# Substitutions in a nanobody designed against a RelE/StbE family toxin

The target was an addiction module toxin of the RelE/StbE family from the Rhizobium/Agrobacterium group.

Target sequence: MNVKFSPQANADLIAIHAYISDRDELAADRILSRLRQATETLGHYPMLGRPGSVADTREFPVHGLPYTIIYRMVSTAQLDIVTVLHQRMLYPPSED

Starting nanobody, numbered sequentially rather than by an antibody scheme: EVQLVESGGGLVQPGGSLRLSCAASGRTDNIVGEAWYRQAPGKGRELVAGIKLFGRTNYADSVKGRFTISRDNAKNTLYLQMNSLRPEDTAVYYCVAKVIVFFTDGVSVDWLSYYWGQGTLVTVSS

This is the structural model for those sequences.
């Protein structure tokens, strides 16, 4: 499938890289490469993620990283990366 | 794609000052870092100064205390203020942008790419 990135997903990836790069640019580059590989895998295997909390979305936790890719299949030929979230933001703290 | 155009080079006497500018146009919302490199005749390119998206800077030891990198976000322009110039600073100076380039339409590209200006010559001589 063709993989496209939403404006939000672009901004998320830039922010992730910038946040890490301030302390360790090589680590930031490696994490971005890991996220790229995960999106490529989803392009080949779009059903790897679990059904998301929002209709028509799926969630793919990236192994070994605190990030989850939120995506949807727009057509049989196109997959959109909606956002990339830190796991803390995906599961906000509960008072229960 | 980002396009980079340097200006401000020229002939200057030792001890003098110059300010280089690098105007960025095209797509600039994916820039994660910028730098100045230089290449003296018969030598390889070397990093002079870099600036990250959130403003952290770094300098080559040979220019610390003499050169200052800065950015005007409103004008999308990178600057290099060069003071106390020496003959050893003679080189072609290049502006470089590090960008995240997102892959589309099944073409596999590296998400981290570097775009270079064409360079501006600085000559420090009596």
């Amino acid at each position: 499938m063709n993989v496209k990135f939403s404006p939000q997903a672009n901004a998320d990836l830039i922010a992730i890289h910038a946040y890490i790069s301030d302390r360790d640019e090589l680590a930031a580059d490696r994490i971005l490469s890991r996220l790229r590989q995960a999106t490529e895998t989803l392009g080949h295997y779009p059903m790897l993620g679990r059904p998301g909390s929002v209709a028509d979305t799926r969630e793919f936790p990236v192994h070994g990283l605190p990030y989850t890719i939120i995506y949807r299949m727009v057509s049989t030929a196109q997959l959109d990366i909606v956002t990339v979230l830190h796991q803390r933001m995906l599961y906000p703290p509960s008072e229960d | 794609e980002v396009q980079l155009v340097e200006s401000g080079g020229g002939l200057v006497q030792p001890g003098g000052s110059l300010r280089l500018s690098c105007a960025a146009s095209g797509r600039t919302d994916n820039i994660v870092g910028e730098a100045w490199y230089r290449q003296a005749p018969g030598k390889g390119r070397e990093l002079v100064a870099g600036i990250k998206l959130f403003g952290r800077t770094n300098y080559a030891d040979s220019v610390k205390g003499r050169f200052t990198i800065s950015r005007d976000n409103a004008k999308n322009t990178l600057y290099l203020q060069m003071n106390s110039l020496r003959p050893e600073d003679t080189a072609v100076y290049y502006c470089v942008a590090k960008v995240i380039v997102f892959f589309t339409d099944g073409v596999s590209v590296d998400w981290l790419s570097y775009y270079w200006g064409q360079g501006t010559l600085v000559t420090v001589s009596s």

All structures and effects below were computed predictions, and none was confirmed by experiment.

## 1. D29Y + W111Q

Binder D29 in CDR1 grazed target I14, while W111 in CDR3 lay against target F5, L13, L32 and R36. Replacing both was expected to reduce affinity greatly, so the starting sequence remained the working design. The variant could not be placed reliably on the target. Glutamine probably made a poor cover for this largely hydrophobic patch, although D29Y may have contributed.

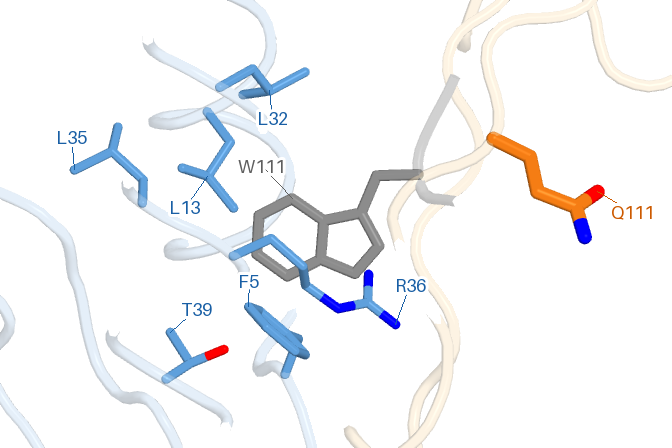
W111Q beside target F5, L13, L32 and R36, with the old side chain gray, the new one orange and target residues blue. The close-ups each come from a single predicted structure, whose polar contacts are dashed; the discussion ignores those that don't recur across predictions.

## 2. K52L + K98G + W111L

K52 in CDR2 touched target S21 and E25, K98 in CDR3 formed salt bridges with target E25 and D29, and W111 covered the hydrophobic patch. Predicted affinity was sharply reduced, and the variant was dropped. No dependable binding mode emerged, plausibly because two positive charges and a broad ring were lost together.

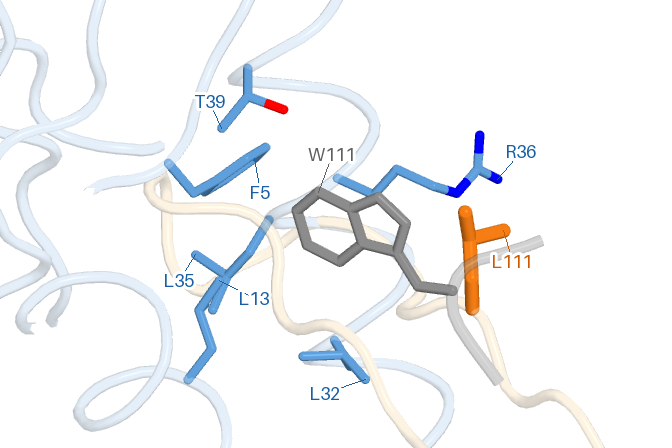
W111L, overlaid on the earlier design's pose, near target F5, L13, L32 and R36.

## 3. F54L + F103D

F54 in CDR2 rested on target A18, and F103 in CDR3 brushed target V3 and F5. This step was expected to enhance affinity, and both substitutions entered the working design. L54 still met target A18, D103 lightly touched target K4 and F5, and binder F102 gained target I14. Leucine may have sufficed against a small alanine, and aspartate may have suited an edge position near lysine, but the effects were not separated.

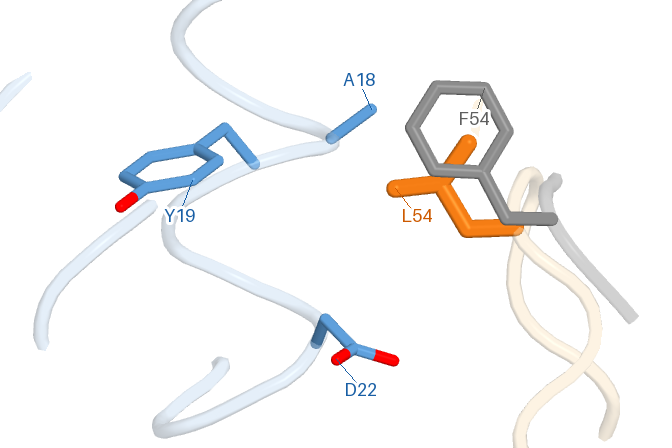
F54L with target A18, Y19 and D22.

## 4. L112Y

L112 in CDR3 sat against target D29 and L32. Tyrosine was expected to reduce affinity and was not kept. It touched target D29 but lost L32, suggesting that the longer, rigid side chain fitted this site less well.

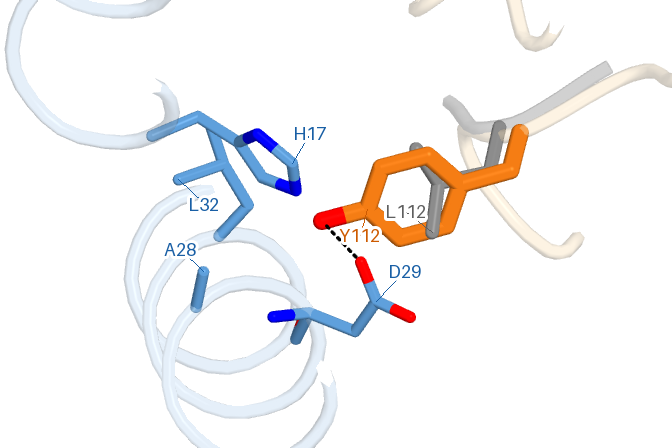
L112Y among target H17, A28, D29 and L32.

## 5. L112S

The same leucine, in contact with target D29 and L32, was changed to serine. Modelled affinity was reduced, so leucine stayed. S112 made no lasting target contact. Together with step 4, this pointed to a preference for a medium-sized nonpolar side chain.

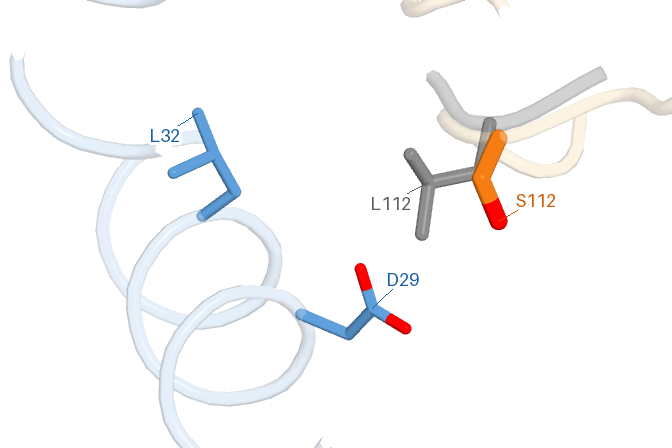
L112S next to target D29 and L32.

## 6. K98Y + D103F

Binder K98 paired with target E25 and D29, while D103 skimmed target K4 and F5. A large reduction in affinity was expected, and neither substitution was retained. The complex had no reliable predicted arrangement. Loss of the salt bridges was the likelier cause, since earlier designs had accommodated F103.

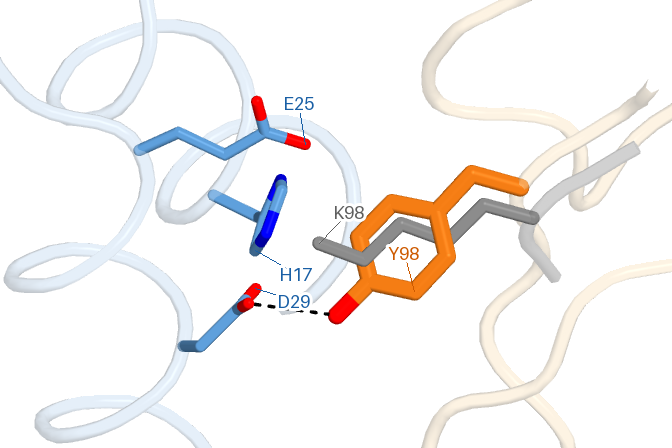
K98Y with target H17, E25 and D29.

## 7. L53K + I100L

L53 in CDR2 touched target A18, and I100 in CDR3 lay among target I14, H17 and L32. The pair was expected to enhance affinity and was carried forward. K53 reached target I14 as well as A18, and L100 kept the isoleucine's partners. Elsewhere, binder N30 gained target I14 and L112 lost target L32. The longer reach of lysine may have helped, though neither substitution was tested alone.

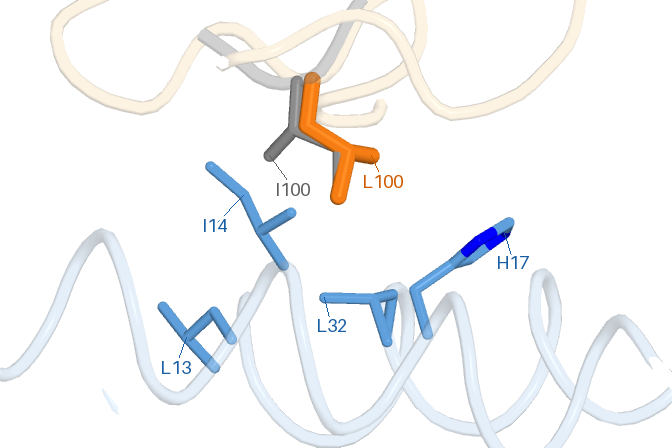
I100L among target L13, I14, H17 and L32.

## 8. K52E

Binder K52 lay along target S21 and E25. Reversing its charge was expected to reduce affinity, and lysine was retained. E52 formed a hydrogen bond with target S21 but sat close to E25, where repulsion between carboxylates probably outweighed the new bond.

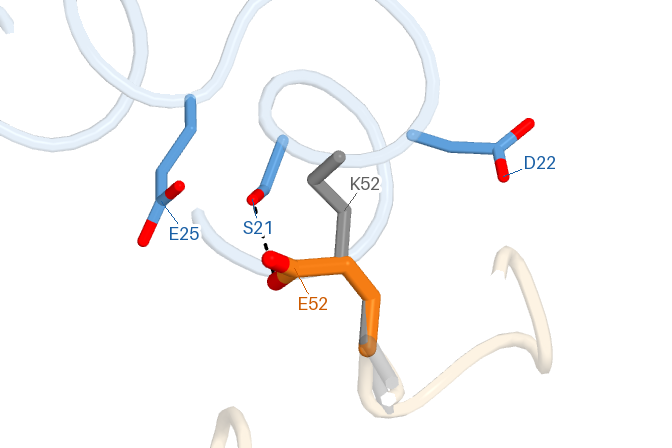
K52E near target S21, D22 and E25.

## 9. V32Y + W111Y

V32 in CDR1 touched target H17, and W111 spanned target F5, L13, L32, L35 and R36. The two tyrosines were expected to reduce affinity severely and were discarded. The binder's position became uncertain. Tyrosine may have been too bulky at 32, too small and polar to replace tryptophan at 111, or both.

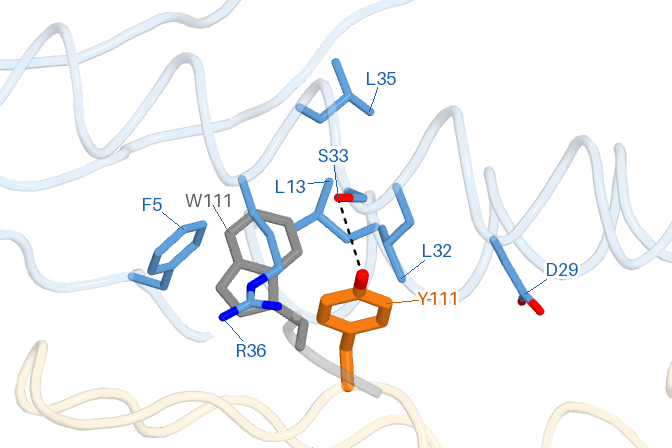
W111Y with target F5, L13, L32, L35 and R36.

## 10. R27Q + R56K

R27 in CDR1 only just reached target N10. R56 in CDR2 formed a salt bridge with target D22 and a hydrogen bond to its backbone. Expected affinity was essentially unchanged, and the working design stood. Q27 had no persistent contact, and binder K52 lost target S21. K56 still touched target D22 and kept the backbone bond without the salt bridge, suggesting that the bridge was dispensable here.

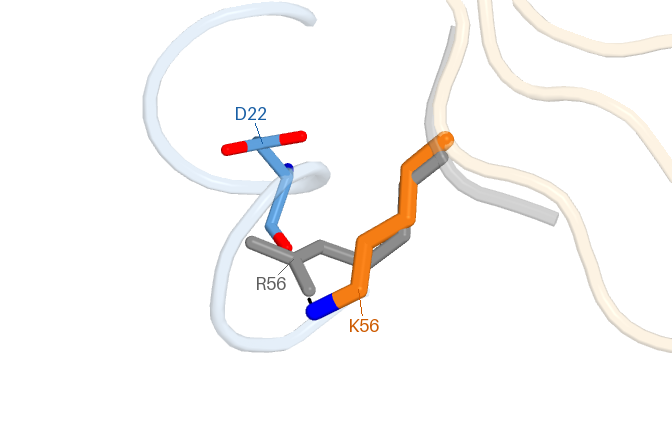
R56K beside target D22.

## 11. F102H

F102 in CDR3 contacted target F5, N10, L13 and I14. Histidine left predicted affinity about the same and was not adopted. H102 touched only target F5 and N10, adding a hydrogen bond to the latter. Binder L100 exchanged target H17 for L13, and L112 regained target L32. These gains may have offset the lost hydrophobic contact.

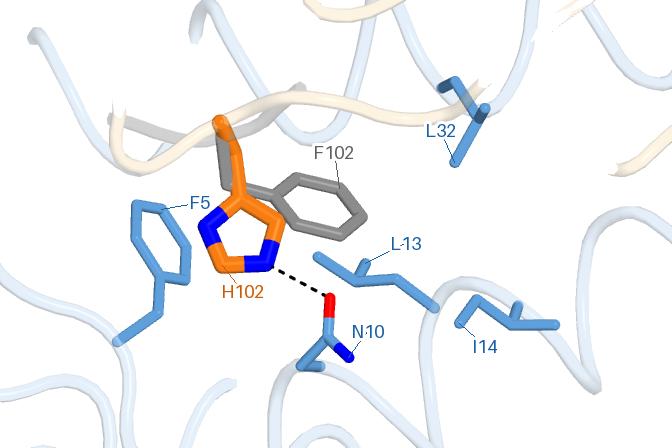
F102H among target F5, N10, L13 and I14.

## 12. K52H + R56K

Binder K52 met target S21 and E25, while R56 held target D22 through its salt bridge and backbone hydrogen bond. This step was expected to reduce affinity greatly and was rejected. H52 scarcely reached the lysine's partners, and K56 touched target D22 with neither polar bond. Because R56K had been tolerated in step 10, the shorter, mostly neutral histidine was the likelier cause, alone or in combination with it.

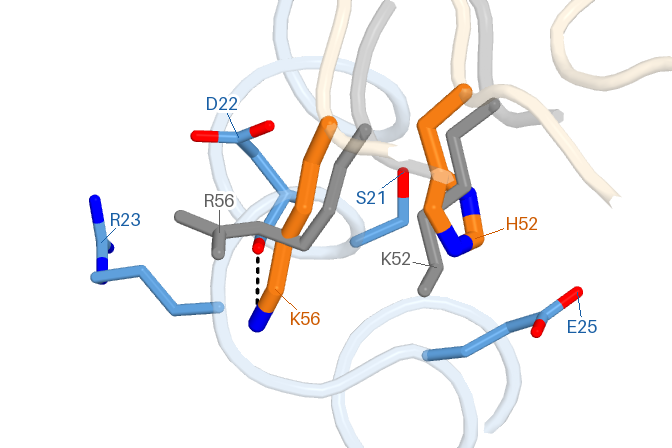
K52H + R56K with target S21, D22, R23 and E25.

## 13. F102L

Binder F102, against target F5, N10, L13 and I14, was changed to leucine. Enhanced affinity was expected, and L102 joined the working design. It kept all those partners except I14. As with histidine, binder L100 traded target H17 for L13 and L112 regained target L32. A smaller residue may have let its neighbors settle, with leucine also preserving the contact to target L13 that histidine lost.

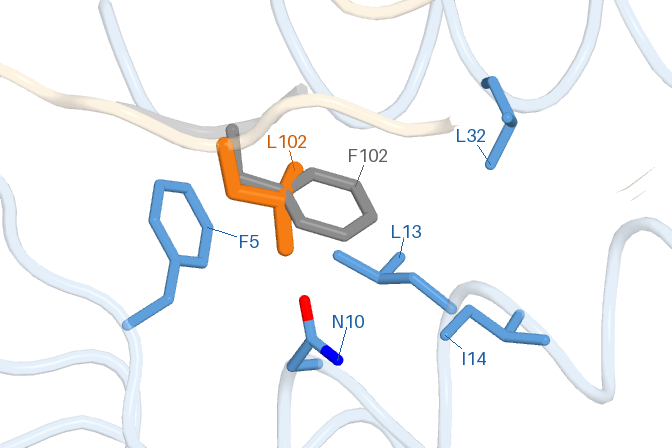
F102L among target F5, N10, L13 and I14.

## 14. K52Y + K98H

Binder K52 now rested on target S21, and K98 still bridged target E25 and D29. Replacing both markedly reduced predicted affinity, so the lysines stayed. No trustworthy docked structure resulted. The rings probably lacked the charge and flexibility suited to this acidic surface, though their separate effects were unknown.

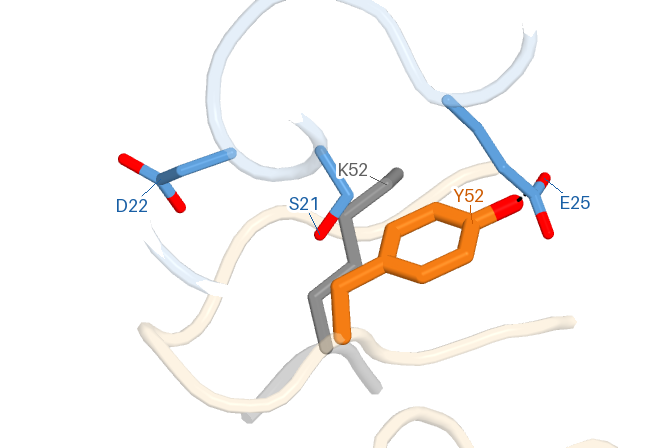
K52Y near target S21, D22 and E25.

## 15. K53R + L100I + T104D

Binder K53 touched target I14 and A18, L100 touched target L13 and I14, and T104 in CDR3 had no stable partner. Together the substitutions were expected to enhance affinity, and all were kept. R53 retained the lysine's contacts, the restored I100 met target I14, H17 and L32, and D104 stayed unengaged.

Binder D110 gained close contact and a hydrogen bond with target S33, plus a salt bridge to target R36. Binder N30 lost target N10 and I14, and V109 lost its backbone hydrogen bond to target R36. The D110 interactions may have outweighed these losses, but the contacts did not reveal which substitution was responsible.

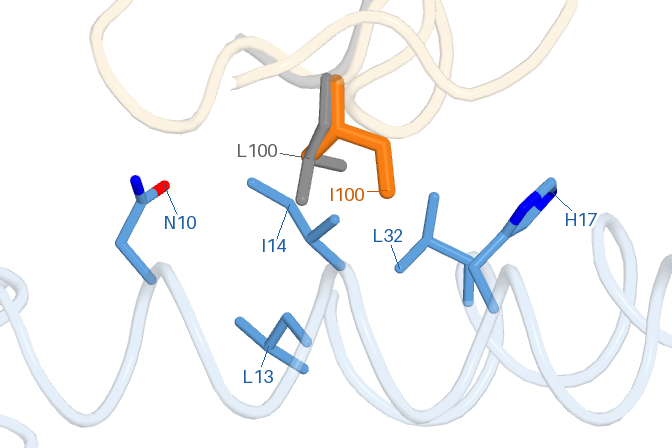
L100I with target L13, I14, H17 and L32.

## 16. R53W + D110S

Binder R53 lay on target I14 and A18, and D110 in CDR3 engaged target S33 and R36. Affinity was expected to be much reduced, leaving the working design unchanged. W53 kept only target A18, and S110 merely grazed target R36. Binder L54 and W111 lost target A18 and T39, respectively. A salt bridge from K52 to target E25 and the restored V109 bond did not compensate. Losing the aspartate's interactions, adding bulk at 53, or both could explain the result.

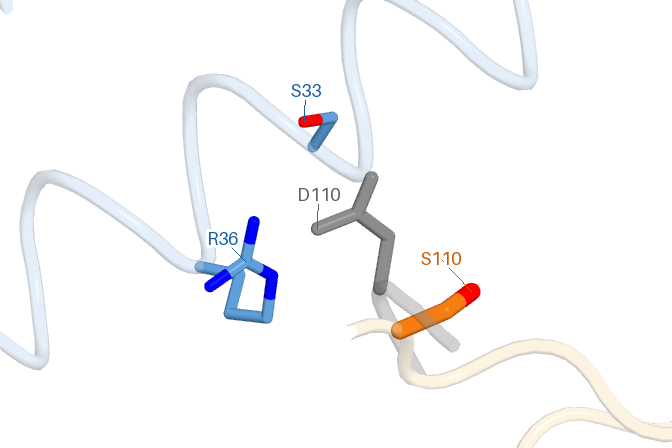
D110S beside target S33 and R36.

## The best design and what the predictions favored

The design from step 15 ranked highest, with a confidently modelled interface and greatly enhanced expected affinity relative to the start. Its net substitutions were L53R + F54L + F102L + F103D + T104D.

Final sequence: EVQLVESGGGLVQPGGSLRLSCAASGRTDNIVGEAWYRQAPGKGRELVAGIKRLGRTNYADSVKGRFTISRDNAKNTLYLQMNSLRPEDTAVYYCVAKVIVLDDDGVSVDWLSYYWGQGTLVTVSS

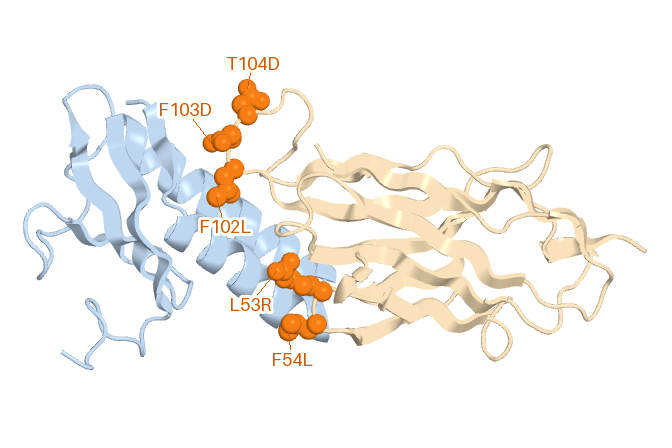
The whole final complex, with the target pale blue, the binder pale orange and side chains that differ from the start as orange spheres.

The predictions favored nonpolar CDR3 side chains over target F5, L13, I14 and L32: tryptophan at 111, leucine at 102 and 112, and isoleucine or leucine at 100. Nearby, compact V32 met target H17, while lysine or arginine at 53 and leucine at 54 covered target A18.

Around this core they favored complementary charges, with binder K52 and K98 facing the acidic patch of target E25 and D29, arginine at 56 (or lysine, if K52 remained) facing target D22, and D110 facing target R36.

They disfavored glutamate at binder position 52 and tyrosine or serine at 112. Every variant that replaced W111, K98 or D110, or put a neutral residue at 52, had far lower predicted affinity, as did those with aromatic residues at 32 or 53. All of these carried several substitutions, so the individual costs remained uncertain.